The binder covers a surface made of neighboring strands, a short stretch of helix and adjoining loops, including the tail of the chain. This surface belongs to a PD-(D/E)XK endonuclease-like domain-containing protein from Sphingomonas sanguinis, and the binder is a 113-residue nanobody.

Target sequence: MSNRINRRDEGAERKPRHAANYEVDGTVDPPKGPILIEIKTGISPADVYCGVGQLTVYPLVLADLVGHSKILLLPGIPGPALVTALEGCGVELHSYELKRGRRRATALFTAAFLHRCGVPKGGVRELVAKGLALP

Starting nanobody: EVQLVESGGGVVQPGGSLRLSCVASRITVRYNSMAWYRQTPGNQRDWLATIAILGNTGYADSVKGRFTVSRDNAKNTVYLQMNSLRPEDTALYYCRDYQKDYWGQGTLVTVSS

Folding the sequences together gives this model.
Amino acid sequence: MSNRINRRDEGAERKPRHAANYEVDGTVDPPKGPILIEIKTGISPADVYCGVGQLTVYPLVLADLVGHSKILLLPGIPGPALVTALEGCGVELHSYELKRGRRRATALFTAAFLHRCGVPKGGVRELVAKGLALP
Amino acid sequence: EVQLVESGGGVVQPGGSLRLSCVASRITVRYNSMAWYRQTPGNQRDWLATIAILGNTGYADSVKGRFTVSRDNAKNTVYLQMNSLRPEDTALYYCRDYQKDYWGQGTLVTVSS
């Protein structure tokens, strides 16, 4: 898919990133269609509200994002009422885990998220088997 | 420092069942993704099953439908329920902690007539 870098504040096509500050969001363009991704470092109501707000507002002000599916990445599962609310807002919730190393933390993404982002099932299975992704 | 102790291995006939346990100390299984692997002589360790912090599980194709990973957070223990065992399941079985990549000592499973 072509990249419209000139018109965006974030990168045009990005995989989920490992980041100590958890400021990364982006887009990916797998075969099923483009995805707008927002990542948060907490599971509080404030984190959810901010993520939904960004996922809702960005396509209204950035025409290139119209029609993107919406994914919110959280480091866990928020309270049940917020999970239900996310479904009602049309936001896909995916969780990730932090693996704390001696020098840096890295993110472990689920097989479902990676596949949703276009990683082939064979590649996803290999990552899970190596302990580099979650089932 | 972290210790993972596997148990429950033994000799069983084909078609039989065993339940393996992995008791953890100095880590909390509630807050760690845990996995089971097995190894036959002369080969690398093969991944079998993983249970993630939120409870989602995954299995290798060779054991899917026959093996089930679970945990008991109160006992700080991870289990591998193995059903419909076959001679090719004979191996040394290990549990693994994803947080610090610790491995247990292994427990031997022998499936033979």
């Amino acid at each position: 898919m072509s990249n419209r870098i000139n018109r965006r504040d974030e990168g045009a096509e990005r995989k989920p990133r490992h980041a100590a500050n958890y400021e990364v969001d982006g887009t990916v363009d797998p075969p099923k269609g483009p995805i707008l991704i927002e990542i948060k470092t907490g599971i509080s109501p404030a984190d959810v509200y901010c993520g939904v707000g960004q996922l809702t507002v960005y396509p209204l002000v950035l025409a290139d994002l119209v029609g993107h599916s919406k994914i919110l990445l959280l480091p866990g599962i928020p309270g049940p009422a917020l999970v239900t609310a996310l479904e009602g807002c049309g936001v896909e919730l995916h969780s990730y885990e932090l693996k704390r190393g001696r020098r840096r933390a890295t993110a472990l993404f689920t097989a479902a998220f990676l596949h949703r982002c276009g990683v082939p099932k064979g590649g996803v299975r290999e990552l899970v088997a190596k302990g580099l992704a979650l089932p | 420092e972290v210790q993972l102790v596997e148990s429950g291995g033994g000799v069983v006939q084909p078609g039989g069942s065993l339940r393996l346990s992995c008791v953890a100390s100095r880590i909390t299984v509630r807050y760690n993704s845990m996995a089971w692997y097995r190894q036959t002589p002369g080969n690398q360790r093969d991944w079998l099953a993983t249970i993630a912090i939120l409870g989602n599980t995954g299995y290798a194709d060779s054991v899917k439908g026959r093996f089930t990973v679970s945990r008991d957070n109160a006992k700080n223990t991870v289990y591998l329920q193995m059903n419909s065992l076959r001679p090719e399941d004979t191996a040394l079985y290990y549990c693994r902690d994803y947080q610090k990549d610790y491995w247990g000592q292994g427990t031997l499973v022998t499936v033979s007539s």

Residues are numbered sequentially along each chain, not by an antibody scheme. All structures and effects on binding are computed, and none has been tested experimentally.

At the outset, the nanobody's CDR1 and CDR2 loops meet target Glu97, with CDR2 also reaching Ile77 and Pro135. Its framework rests on the target helix at Val128 and Ala129, while CDR3 contacts target Lys99, Gly131 and Leu134.

## Round 1: S33R and N56K

The S33R and N56K variant is predicted to be greatly impaired in binding relative to the start. Binder Ser33 originally hydrogen-bonds to target Glu97, and Asn56 to the backbone of target Pro135. The variant cannot be placed reliably. Long, positive side chains may fit poorly here, though neither edit can be blamed alone.

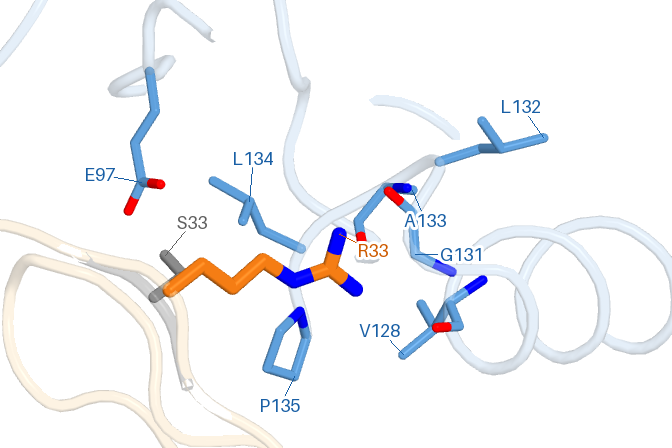
S33R is laid onto the earlier pose near target Glu97 and Pro135, with the old side chain gray, the new one orange and target residues blue. Each close-up shows one of several predicted models, with close polar atoms joined by dashes; the discussion ignores those that don't recur across predictions.

## Round 2: Q99R and K100D

Together, Q99R and K100D make predicted binding stronger. Binder Gln99 only grazes the target strand, and Lys100 has no lasting contact. Their replacements both engage target Arg100, Arg99 through a hydrogen bond between backbones and Asp100 through a salt bridge. Binder Tyr98 also gains hydrogen bonds to target Lys99 and Val128. The charge reversal plausibly suits this basic strand, but the credit belongs to the pair, and both are carried forward.

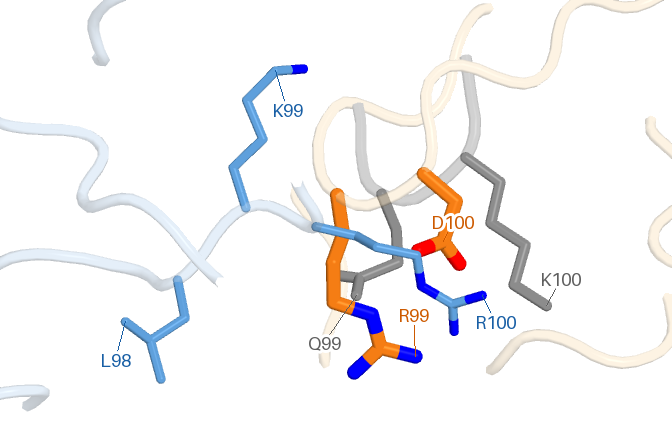
Q99R and K100D are shown with target Leu98, Lys99 and Arg100.

## Round 3: I53V

With I53V, the modeled complex seems more tightly bound than the best design so far. Valine, one carbon smaller, keeps both the packing against target Glu97 and the backbone hydrogen bond to it. These contacts do not explain the gain. The edit is kept.

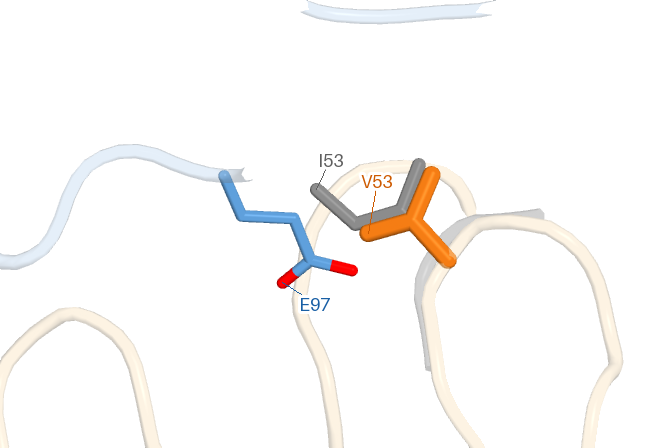
I53V is shown beside target Glu97.

## Round 4: R96Y

The R96Y variant is predicted to be a far worse binder than the best design so far. Binder Arg96 hydrogen-bonds to the backbone of target Lys130, despite lying near the like charge of target Lys99. Tyrosine bonds instead to that lysine and to the backbone of target Gly131. Framework contacts rearrange, and binder Val53 loses its hydrogen bond to target Glu97. These disturbances may outweigh any relief from repulsion.

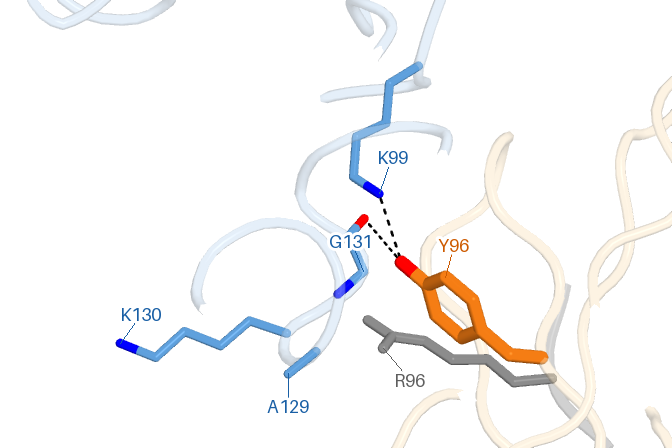
R96Y is shown with target Lys99, Lys130 and Gly131.

## Round 5: R96K and Y98F

In computed binding, the R96K and Y98F variant is severely impaired. Lysine keeps the charge but lacks arginine's branched tip, while phenylalanine lacks the hydroxyl that bonds to the backbone of target Val128. No dependable pose emerges, and the two effects cannot be separated.

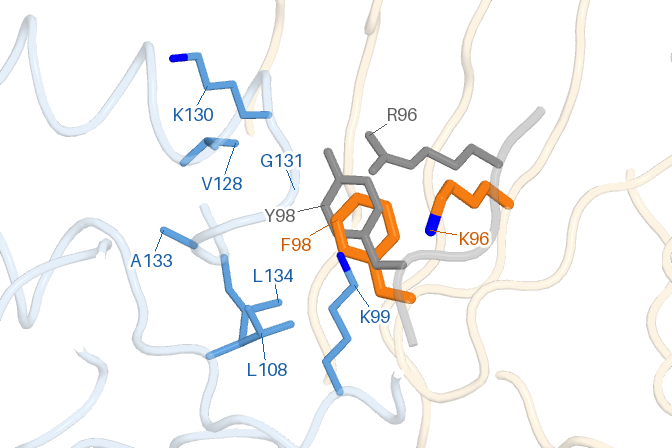
R96K and Y98F are shown with target Lys99, Val128, Lys130 and Gly131.

## Round 6: R99E

R99E makes predicted binding much weaker. Binder Arg99 holds target Arg100 through its backbone, which glutamate could in principle also do, yet the variant has no convincing placement. A third acid beside binder Asp100 and Asp101 may unsettle the loop.

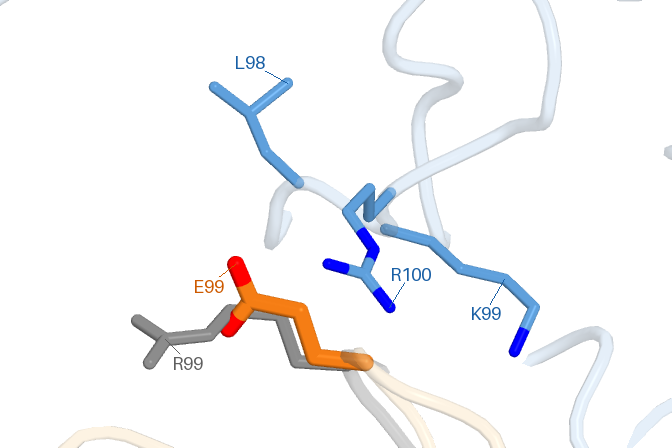
R99E is laid onto the earlier pose beside target Leu98, Lys99 and Arg100.

## Round 7: Y102S

With Y102S, the modeled complex seems more loosely bound. Neither residue touches the target consistently, and binder Tyr98 even gains packing against target Leu108. The contacts leave the loss unexplained, although Tyr102 might support the shape of CDR3.

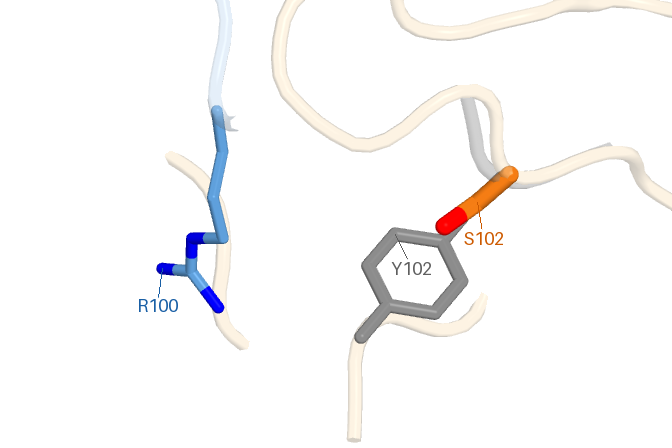
Y102S is shown with target Arg100.

## Round 8: R96N

The R96N variant is expected to bind far worse than the best design so far. The shorter asparagine loses the bond to target Lys130, and the nanobody shifts. New hydrogen bonds form to target Glu97 and Lys99, but those made by binder Tyr37, Val53 and Asn56 disappear. This suggests that arginine helps hold the wider interface in register.

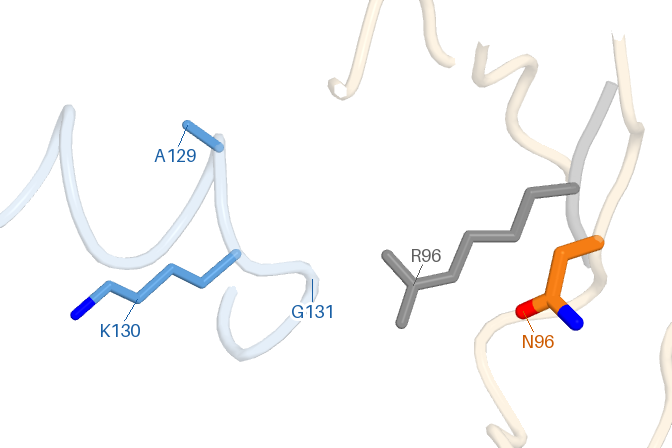
R96N is shown with target Ala129, Lys130 and Gly131.

## Round 9: L54D and Y98W

Predicted binding is greatly impaired in the L54D and Y98W variant. One edit puts a charge where binder Leu54 lies against target Ile77, and the other enlarges the ring resting on target Gly131. Either could account for the lack of a reliable pose.

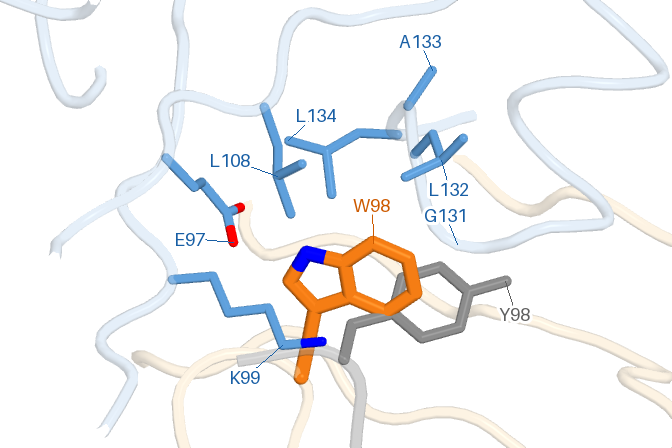
Y98W is shown with target Lys99, Leu108, Gly131 and Leu134.

## Round 10: Y98L

Y98L makes computed binding stronger. Leucine gives up tyrosine's hydrogen bond to target Val128, but retains the backbone hydrogen bond to target Lys99 and the packing against Gly131. A compact hydrophobic side chain may fit this space more comfortably. The edit joins the best design so far.

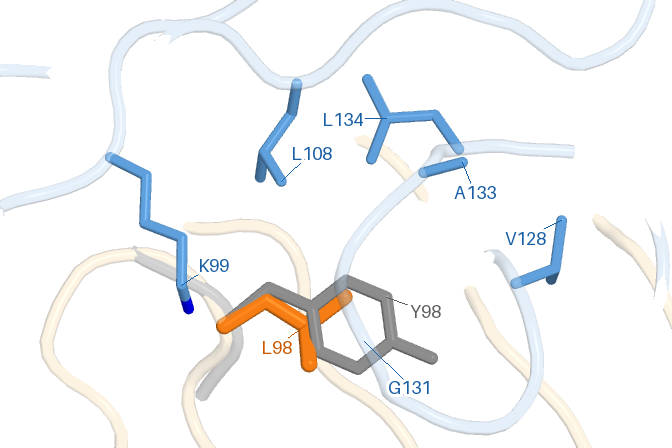
Y98L is shown with target Lys99, Leu108, Val128 and Gly131.

## Round 11: L98W

With L98W, the complex is predicted to be much more loosely bound. Binder Leu98 sits against target Gly131, whereas the tryptophan variant finds no trustworthy arrangement. The double ring is probably too bulky, and this time no second edit clouds the result.

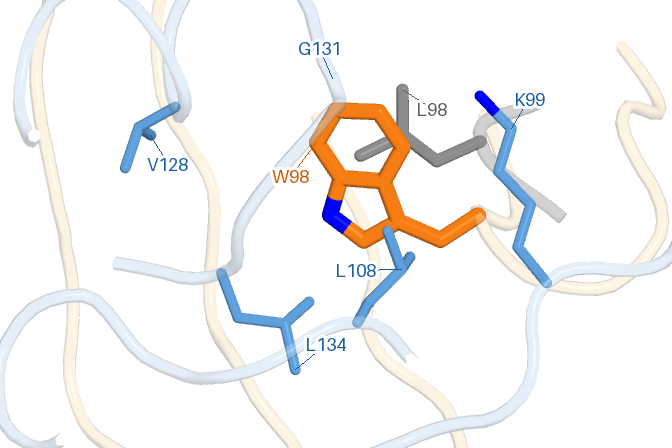
L98W is shown with target Leu108, Val128, Gly131 and Leu134.

## Round 12: D101S

The D101S variant is modeled as a far worse binder than the best design so far. The salt bridge from binder Asp101 to target Lys99 becomes a neutral hydrogen bond. Since contact survives, the missing charge is the likely cause.

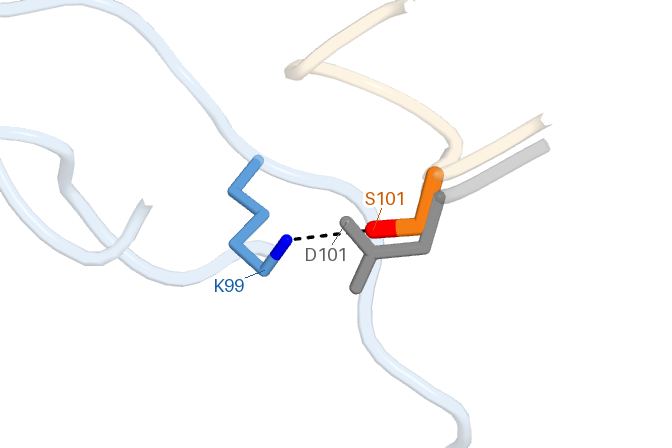
D101S is shown beside target Lys99.

## Round 13: L54W and D100E

In predicted binding, the L54W and D100E variant is sharply impaired. Binder Leu54 nestles against target Ile77, while Asp100 packs and pairs with target Arg100. Both replacements keep the broad chemistry but add size. With the pose uncertain, the fault could lie with either or both.

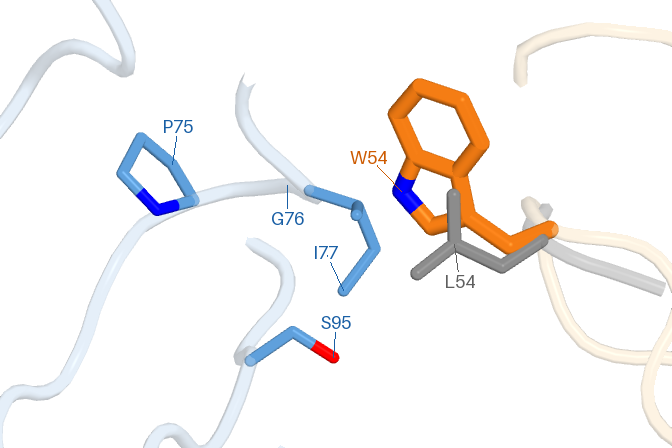
L54W is laid onto the earlier pose near target Pro75, Gly76, Ile77 and Ser95.

## Round 14: D101V

D101V makes expected binding far weaker. Valine's side chain offers target Lys99 neither a charge nor a hydrogen bond, which may be why no clear pose is found.

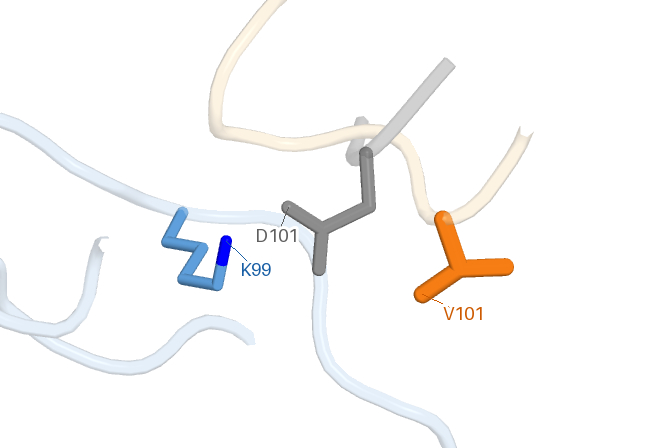
D101V is laid onto the earlier pose beside target Lys99.

## Round 15: D101W

With D101W, the modeled complex seems far more loosely bound. The salt bridge to target Lys99 vanishes, and tryptophan makes no lasting contact in return. Binder Arg99 also loses its backbone bond to target Arg100, and Asp100 its packing there, so the disruption appears to spread along CDR3.

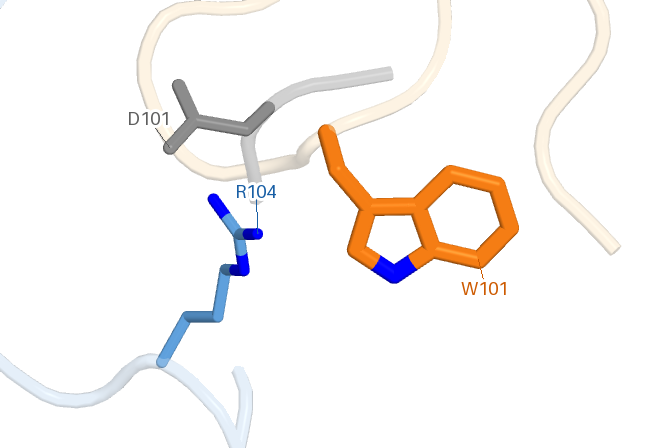
D101W is shown with target Arg104, with the old binder laid onto the new pose.

## Round 16: L98A

The L98A variant is predicted to bind far worse than the best design so far. It cannot be positioned with confidence. Alanine's methyl group is probably too small to replace leucine's packing against target Gly131.

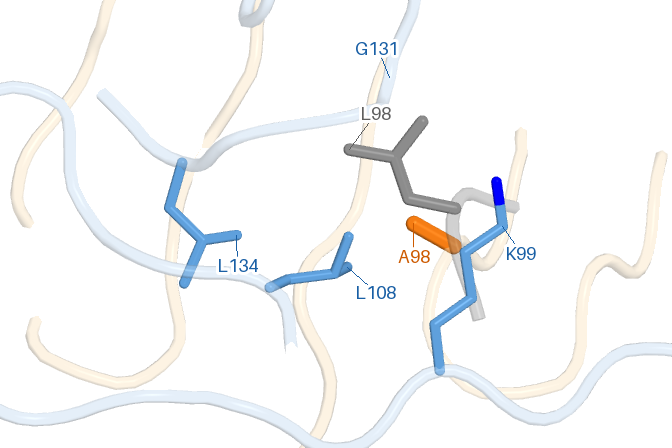
L98A is shown with target Lys99, Leu108, Gly131 and Leu134.

## Round 17: N56D

In computed binding, the N56D variant is essentially unchanged. Binder Asn56 hydrogen-bonds to the backbone of target Pro135, whereas aspartate only brushes that residue. The bond appears to contribute little, and asparagine stays.

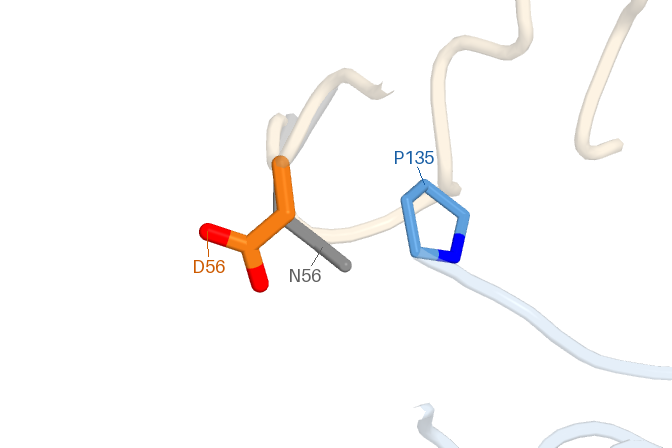
N56D is shown beside target Pro135.

## The resulting interface

The overall best design comes from round 10 and carries I53V, Y98L, Q99R and K100D. It is predicted to bind far better than the start, with a confidently modeled interface.

Final nanobody: EVQLVESGGGVVQPGGSLRLSCVASRITVRYNSMAWYRQTPGNQRDWLATIAVLGNTGYADSVKGRFTVSRDNAKNTVYLQMNSLRPEDTALYYCRDLRDDYWGQGTLVTVSS

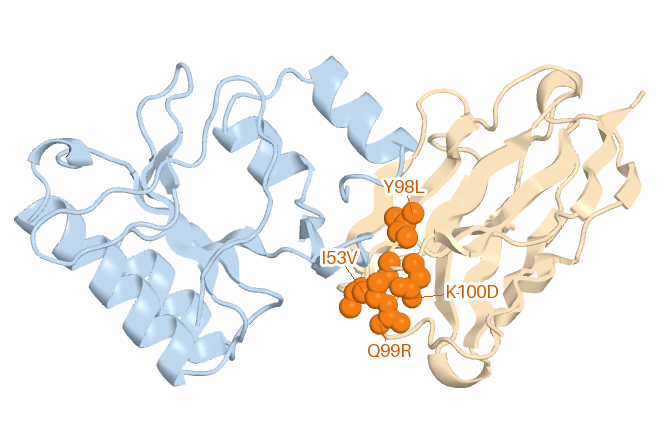
The final complex shows the target in pale blue and the binder in pale orange, with side chains that differ from the start as orange spheres.

The predictions favor a CDR3 that meets the target's basic strand with acids and backbone hydrogen bonds. Binder Asp101 pairs with target Lys99, and serine, valine and tryptophan all serve poorly in its place. Binder Asp100 pairs with target Arg100, though its benefit is seen only together with binder Arg99. Acid is not welcome everywhere, since glutamate at binder position 99 is strongly disfavored.

Shape also matters. Binder position 98 favors a medium-sized hydrophobic side chain against target Gly131, with leucine ahead of tyrosine and far ahead of alanine or tryptophan. Binder position 96 favors arginine reaching the backbone of target Lys130, and position 53 favors valine over isoleucine beside target Glu97. Binder position 56 accepts asparagine or aspartate.

Binder Ser33 and Leu54 are prudent to retain, although they are changed only in pairs, and the contacts of Tyr37, Trp47 and Thr50 are never probed by an edit of their own. The predictions argue against replacing binder Arg96 merely because a like charge is near, or trimming Tyr102 because it lacks a steady partner on the target.